Side-chain recognition between a minibinder and an AA1-like domain

An aspartate near the C-terminus of the target, an AA1-like domain-containing protein from Diaporthales, sets a negative charge between an isoleucine and a proline. The site around it combines strands rich in hydroxyl side chains with a largely nonpolar helical surface. The binder is a 65-residue minibinder with two helices. All structures and binding outcomes described here are computed predictions rather than measurements.

Target sequence: MKSVCIITGLVSLAAATRDFTKLAYANAITEDVAENCEFPAYYTVSDFKTFTPTSSNQTEVTFGFVDSDTNITTTCSLNSTSTNIAEEDRTPEYACDNSLVNFYWSSNKLTMVEVTCPDSATQYLVSGSWIPTLSCQNCTDGVECATVGNETAHRGTFTSIDPASSGSS

Starting binder: QNRRYNVSPEEREKFHEKLLKIMEEYMEELGKEDPEEAKEFEKYYKRFKEDMKGFDDLRDYWLPR

The two are predicted to dock like this:
């Protein structure tokens, strides 16, 4: 009996969180945020896996990313051709195929960063972290690790938001 | 894809303070009308505070110099 009421109310929890984030932005005194600017609360990471080649010891990473609130679906990877987009002395950061989505893979933790409001003078970076549970197998050319069970389609939560500028003064 | 983090530390801190105040007020009002839902929101609020602090440690060089 409570499932219908809870679903209705708890579905509003994510919307209420987005509503409070939007309200907080308005109170931070910027008139330039478009009303169609979305502040997502959740994302999905699918098929997360790593591969460490025997020959190079450089671990590769691949996964899918979806954010239904911003209508983004992209693939993310870290390999020898990836470009670190962070400035020097910062944790390495890599772009996904959609460059509005970026990530860190450090200390066995995946941190997703998504740029929101990309057409506004002030942009916002939403971030969330997840430590995947990996099952590893020895393969001919290295070690492959992958998520199992419910984590093959992990719903992560964005739990940080930061204002940023697009680089214009 | 350069400098998407070009805001001052003071501007960032002000934004976070306002956001946290709004979340605290919402949680208090929700607690008066629906304590079960307020408990769930409190878990999110605590996670939000922790992660914002943790991301400071990760991103300490992201802010403008």

At the start, binder Arg12, His16 and Arg59 surround that aspartate, target Asp162. Each variant is made from the best design so far, called the parent.

The predicted interface for F15L+F55Y is likely worse than that of the parent. Binder Phe15 normally rests against target Tyr124, Ile161 and Pro163, and binder Phe55 lies across target Thr111 and Ser127. The variant cannot be placed reliably, so the effects of the lost ring and the added hydroxyl remain unresolved.

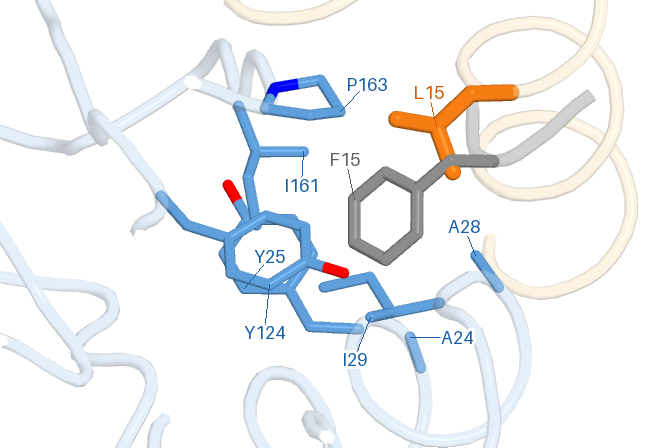
F15L near target Tyr124, Ile161 and Pro163, with the old side chain gray, the new one orange and target residues blue. In every panel, a dashed line is a polar contact in that particular model; the text follows the consensus of the predictions, so the two can differ.

Carrying R3P+K18R+M52F, the binder is predicted to bind worse than the parent. Binder Arg3 and Lys18 only graze the target, while Met52 meets target Ser160. A rigid ring may fit there less easily than methionine, but no dependable pose is available to check this.

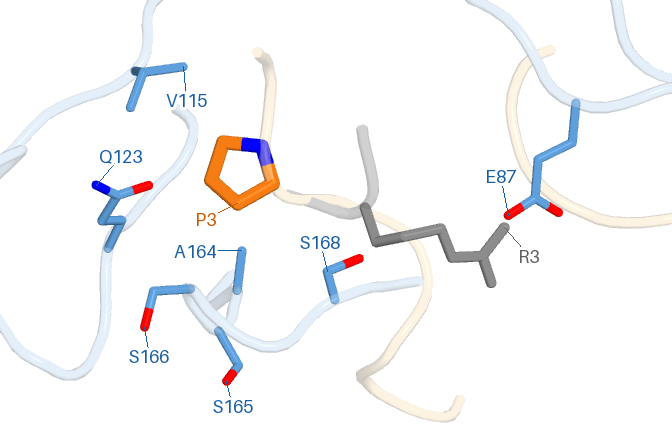
R3P near target Ala164, Ser165 and Ser166.

The computed verdict on L19K+F48L is reduced binding. One mutation puts a charge where binder Leu19 touches target Ala24, and the other takes a ring off target Thr159 and Ser160. Burying lysine is a plausible cost, though the resulting pose is uncertain.

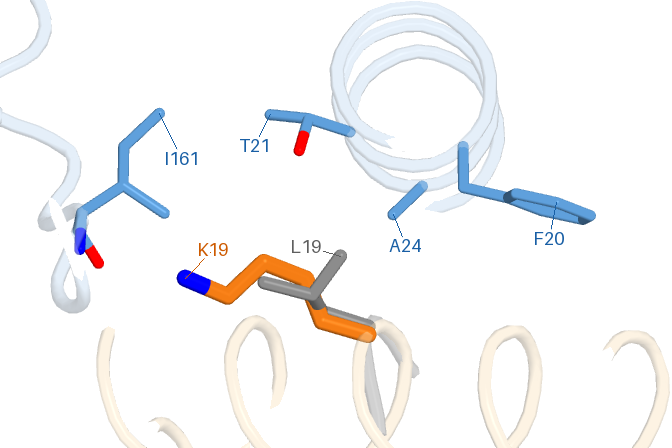
L19K laid onto the parent's pose, near target Phe20, Ala24 and Ile161.

The binder with R12I+F41N+F48W is a weaker predicted hit than the parent. Isoleucine cannot keep the salt bridge from binder Arg12 to target Asp162, and tryptophan adds bulk beside target Thr159. Binder Phe41 has no lasting contact to lose. Again, no clear binding mode emerges.

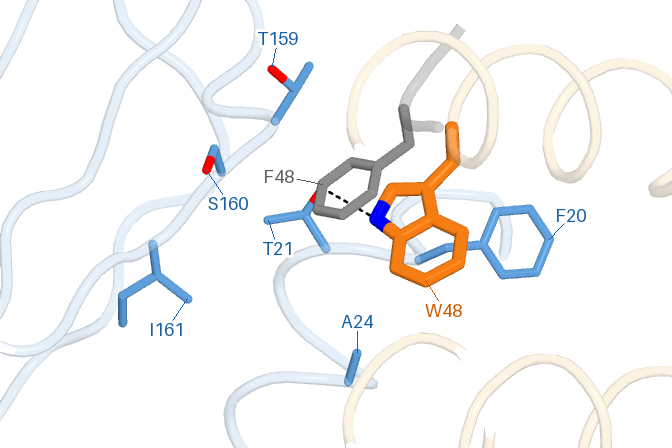
F48W near target Phe20, Thr159 and Ser160.

The predicted interface for L19I+F48V is likely far better, and this variant becomes the parent. Binder Ile19 reaches target Tyr25 and Ile161 instead of Ala24, while binder Val48 keeps target Thr159 and releases Ser160. The binder's Arg12 salt bridge disappears. Compact, beta-branched side chains may let the helices settle better, although neither mutation is tested alone.

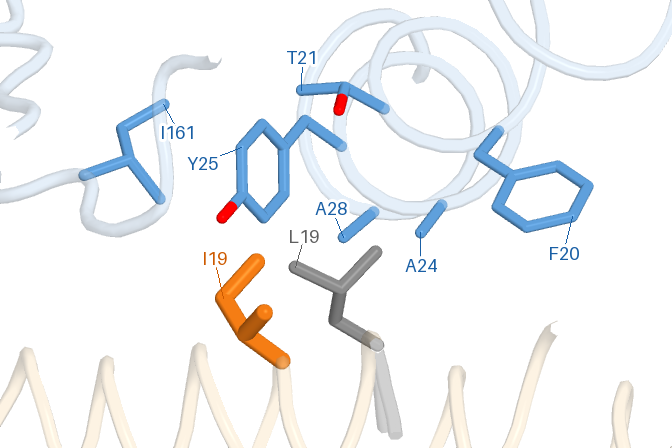
L19I among target Ala24, Tyr25 and Ile161.

Carrying Y44F+W62P+L63P, the binder is predicted to bind better, and all three mutations are kept. Without its hydroxyl, binder residue 44 loses hydrogen bonds to target Thr21 and the Phe158 backbone. Binder Pro62 only brushes the loop that tryptophan covered, and Pro63 trades a backbone hydrogen bond for packing against target Arg90 and Thr91. These local changes hardly explain the gain, which may come from a shifted pose that brings binder Phe55 onto target Tyr104 and Val113.

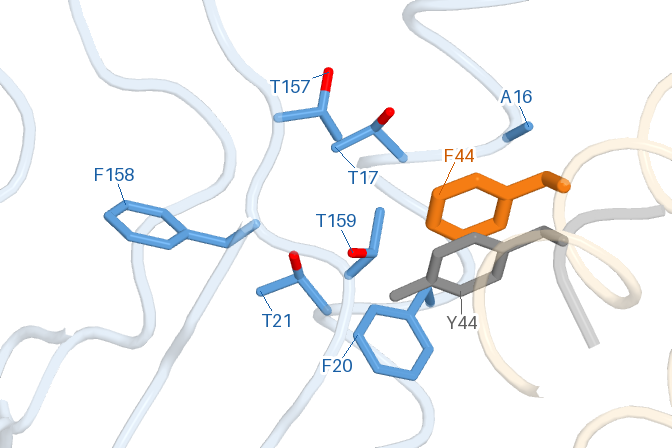
Y44F near target Thr21, Thr157, Phe158 and Thr159.

The computed verdict on R12H+F55Y is reduced binding. Binder His12 gains a hydrogen bond to target Asp162, and binder Tyr55 bonds to target Thr159 and the Ser129 backbone. However, the ring leaves target Tyr104, Val113 and Leu125, suggesting that the new bonds do not repay the lost nonpolar packing.

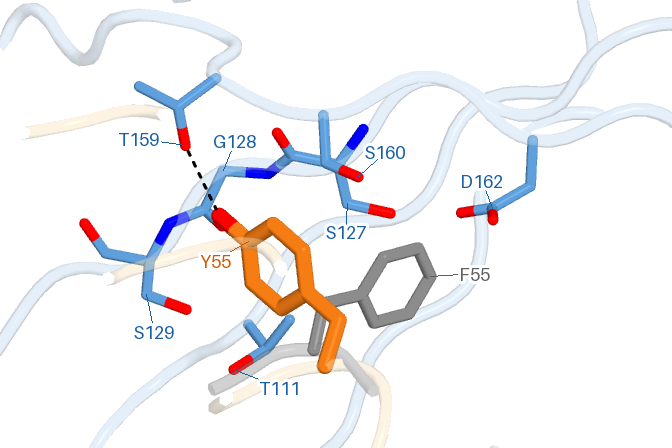
F55Y near target Ser127, Ser129 and Thr159.

The binder with I22Q+Y26R is a stronger predicted hit and becomes the parent. Where isoleucine simply touched target Asn27, binder Gln22 hydrogen-bonds to it and leans on target Leu23. Binder Arg26 replaces a tyrosine with no steady partner and forms a salt bridge with target Asp19. Both appear to complement the polar groups of the target helix.

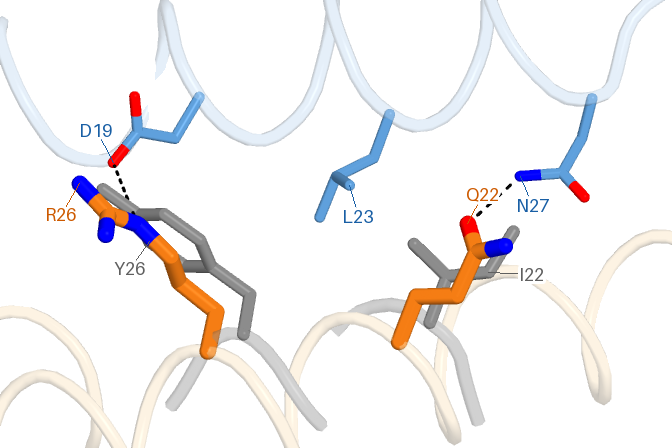
I22Q+Y26R beside target Asp19, Leu23 and Asn27.

The predicted interface for V48L+F55R is likely far worse than the parent's. Leucine lengthens a side chain fitted against target Phe20 and Thr159, and arginine brings charge to the mostly nonpolar patch under binder Phe55. Either could disturb the fit, and no reliable pose results.

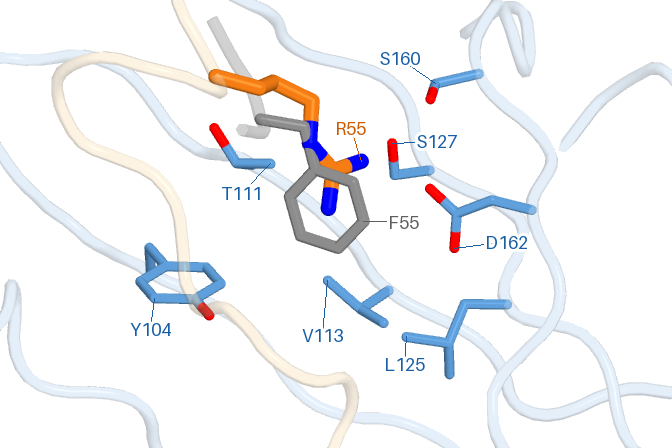
F55R laid onto the parent's pose, near target Tyr104, Val113 and Leu125.

Carrying Q1N+E37L, the binder is expected to bind worse than the parent. Binder residue 1 stays free, but residue 37 moves from target Val11 to Phe20. The pose shifts and binder Ile19 loses that same ring, so the new nonpolar contact may compete with an existing one.

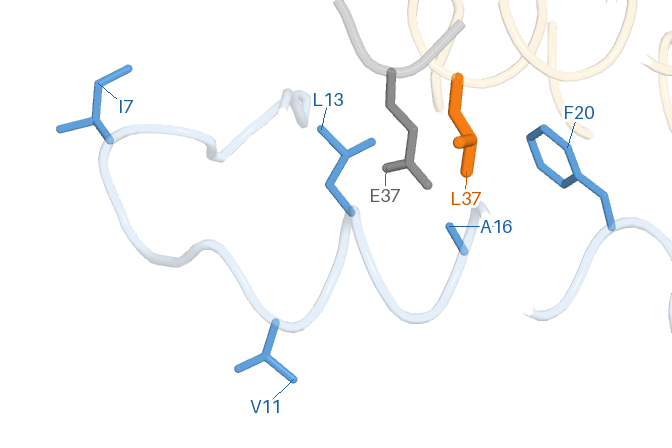
E37L near target Val11, Ala16 and Phe20.

The computed verdict on Q1N+R4W+M27I is reduced binding. In the parent, binder Arg4 forms a salt bridge with target Glu93 and a hydrogen bond to the Ile85 backbone. Tryptophan abandons both for target Leu100, Val115 and Gln123 as the binder shifts. Binder Asn1 and Ile27 make little or no contact, leaving the lost polar anchor as the likeliest cause.

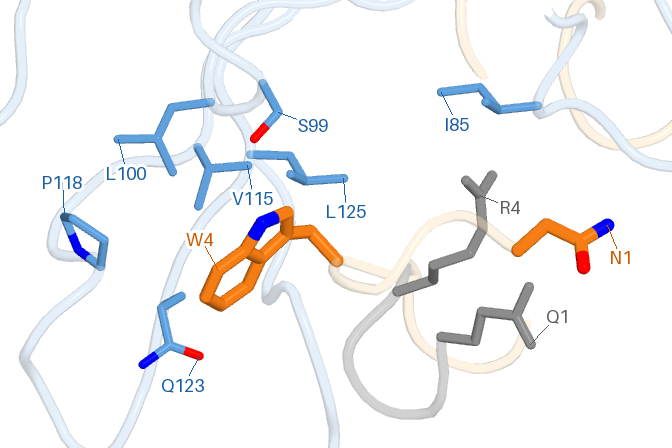
Q1N+R4W near target Ile85, Leu100, Val115 and Gln123.

The binder with E40R+M52W+Y61E is a far weaker predicted hit than the parent. Binder Trp52 hydrogen-bonds to target Ser160 but lacks methionine's contact with target Phe20. In the altered pose, that ring meets binder Arg40 and loses binder Ile19, a rearrangement that may be costly. Binder residue 61 remains peripheral.

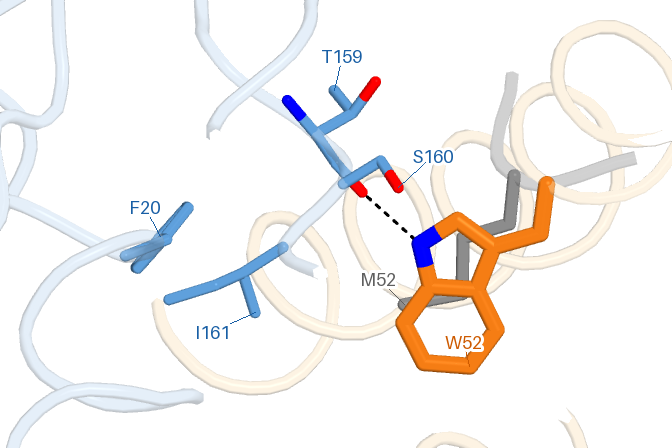
M52W near target Phe20, Ser160 and Ile161.

The predicted interface for R4W+M52W is likely far worse than the parent's. Binder Trp4 exchanges arginine's polar bonds for target Val115 and Leu125. Binder Trp52 gains hydrogen bonds along target Ser160 to Asp162 but leaves Phe20. Both large rings find partners, apparently at the price of displacing the binder.

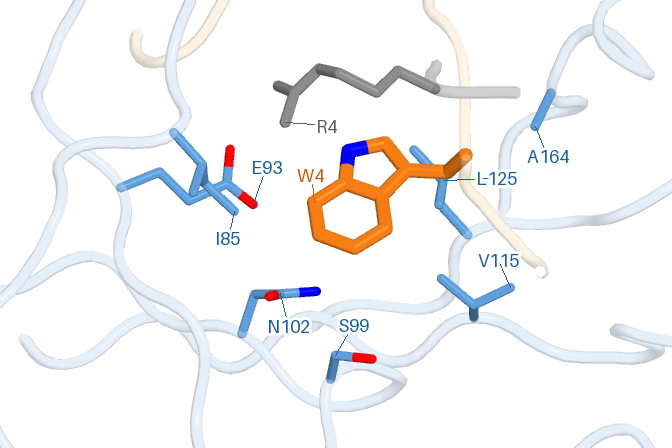
R4W near target Ile85, Glu93, Val115 and Leu125.

Carrying R12K+D34N, the binder is predicted to bind worse than the parent. Binder Lys12 touches target Asp162 as arginine did, and binder residue 34 has no steady contact in either form. The pose shifts, costing contacts at binder Phe15, His16 and Ile19, for no evident local reason.

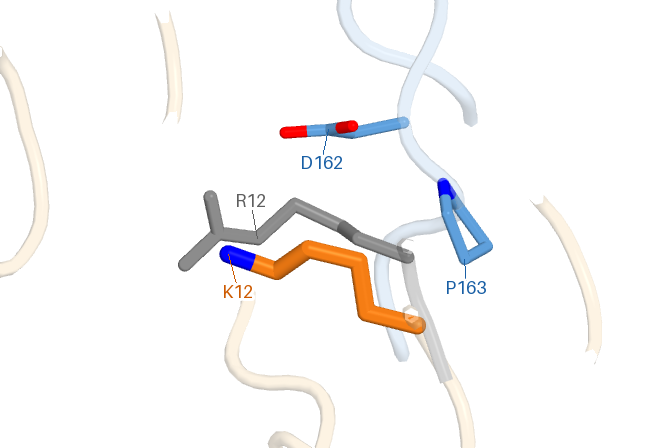
R12K beside target Asp162 and Pro163.

The computed verdict on R4L+R12N is reduced binding. Binder Leu4 turns from target Glu93 toward Val115 and Gln123, and the shorter binder Asn12 scarcely reaches target Asp162. Binder Arg3 takes over the salt bridge in a shifted pose, seemingly without making up the loss.

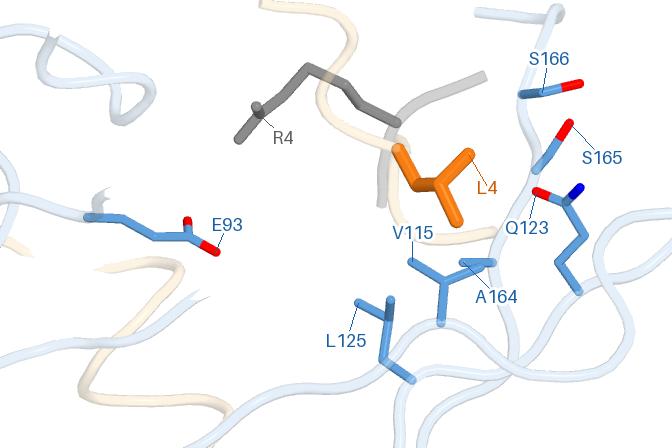
R4L near target Glu93, Val115 and Gln123.

The binder with F41L+F55K is a far weaker predicted hit than the parent. One lost ring lay against target Ala16 and Asp19, the other against target Tyr104, Val113 and Leu125. The pose is unresolved, but the result is consistent with charge being unwelcome at binder position 55.

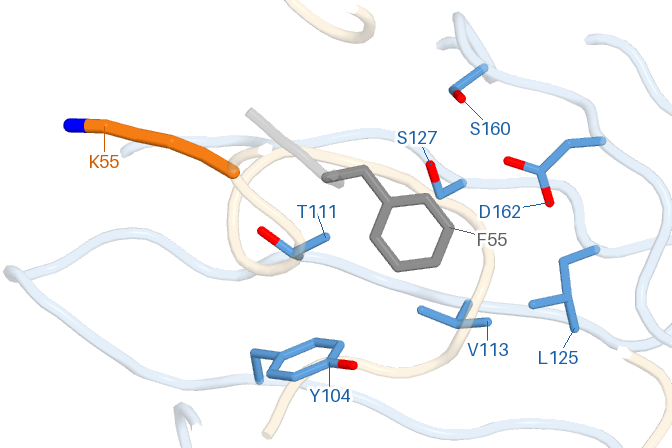
F55K laid onto the parent's pose, near target Tyr104, Val113 and Leu125.

The predicted interface for R4I+Q22I is likely worse than the parent's. Binder Ile4 holds neither target Ile85 nor Glu93, and binder Ile22 touches target Asn27 without a hydrogen bond. Losing these polar pairings probably accounts for the decline.

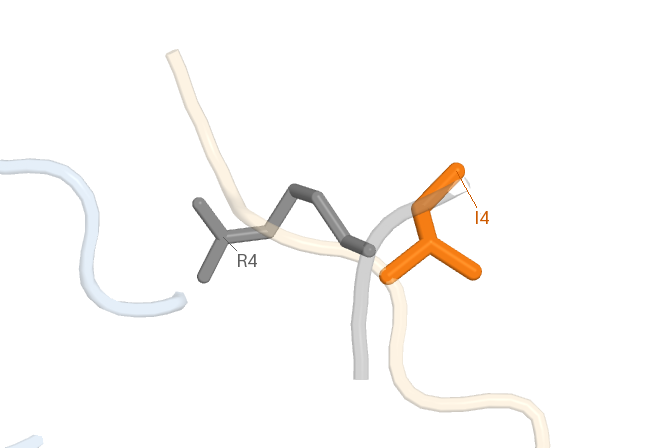
R4I, with the parent laid onto the new pose and no target residue close enough to draw.

Carrying M27I+F41M+M52W, the binder is predicted to bind far worse than the parent. Binder residue 27 remains outside the interface, while residue 41 moves from target Ala16 and Asp19 to Phe20. Binder Trp52 again bonds to target Ser160 and gives up Phe20. Every variant with this tryptophan fares far worse, which implicates its bulk without isolating it.

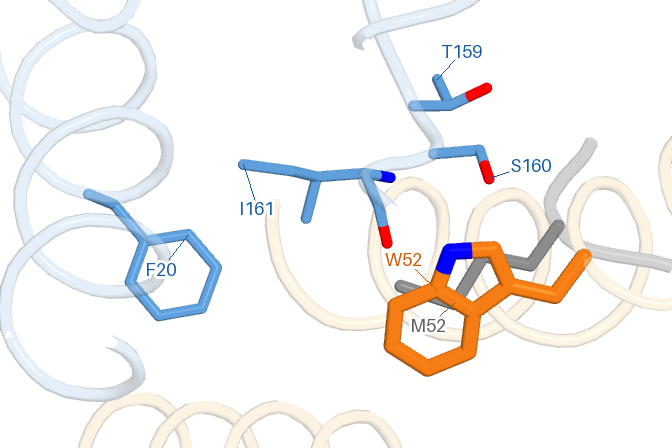
M52W beside target Phe20, Thr159, Ser160 and Ile161.

The computed verdict on F15R+R59M is greatly reduced binding. Binder Phe15 spans target Asn27, Ala28, Tyr124 and Ile161 to Pro163, of which arginine retains only the proline. Binder Met59 keeps its backbone bond to target Arg90 but loses the salt bridge to Asp162. Both losses plausibly contribute, and the pose shifts.

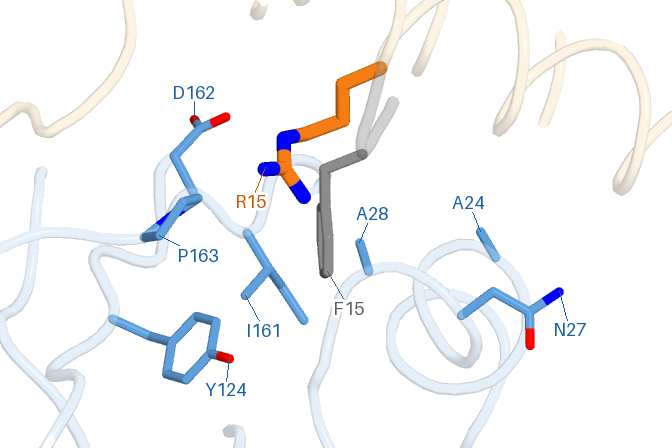
F15R near target Asn27, Tyr124, Ile161 and Pro163.

The best design overall carries L19I+I22Q+Y26R+Y44F+F48V+W62P+L63P. Its interface is modelled with confidence, and it is predicted to bind far better than the start.

Final binder: QNRRYNVSPEEREKFHEKILKQMEERMEELGKEDPEEAKEFEKFYKRVKEDMKGFDDLRDYPPPR

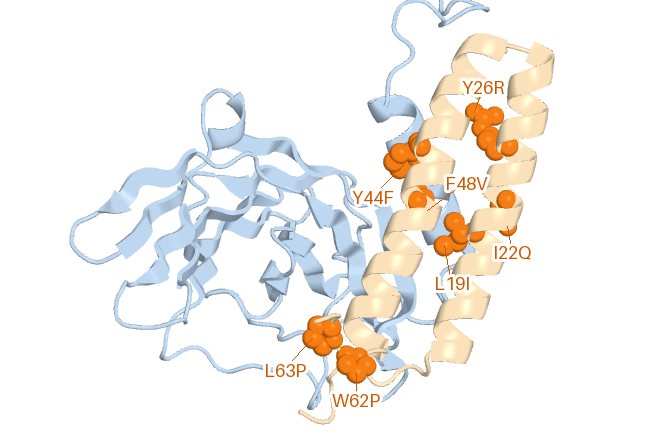
The final complex, with the target pale blue, the binder pale orange and side chains that differ from the start as orange spheres.

The predictions favor a nonpolar center of carefully limited size. Phenylalanine at binder position 15 bridges the target's helix and strands, another at 55 covers target Tyr104, Val113 and Leu125, and binder Ile19, Phe44, Val48 and Met52 gather around target Phe20. At the margins they favor matched polar partners: binder Arg4 for target Glu93, binder Gln22 and Arg26 for target Asn27 and Asp19, and binder Arg12, His16 and Arg59 around target Asp162. Prolines at binder positions 62 and 63 are accommodated beside the target's Arg90 loop.

With the caution that every mutation is tested in company, the predictions disfavor charge at binder positions 15, 19 and 55, tyrosine at 55, residues larger than valine at 48, aromatic rings at 52 and nonpolar replacements at 4. Added contacts tend not to help when they pull the binder away from its existing nonpolar packing.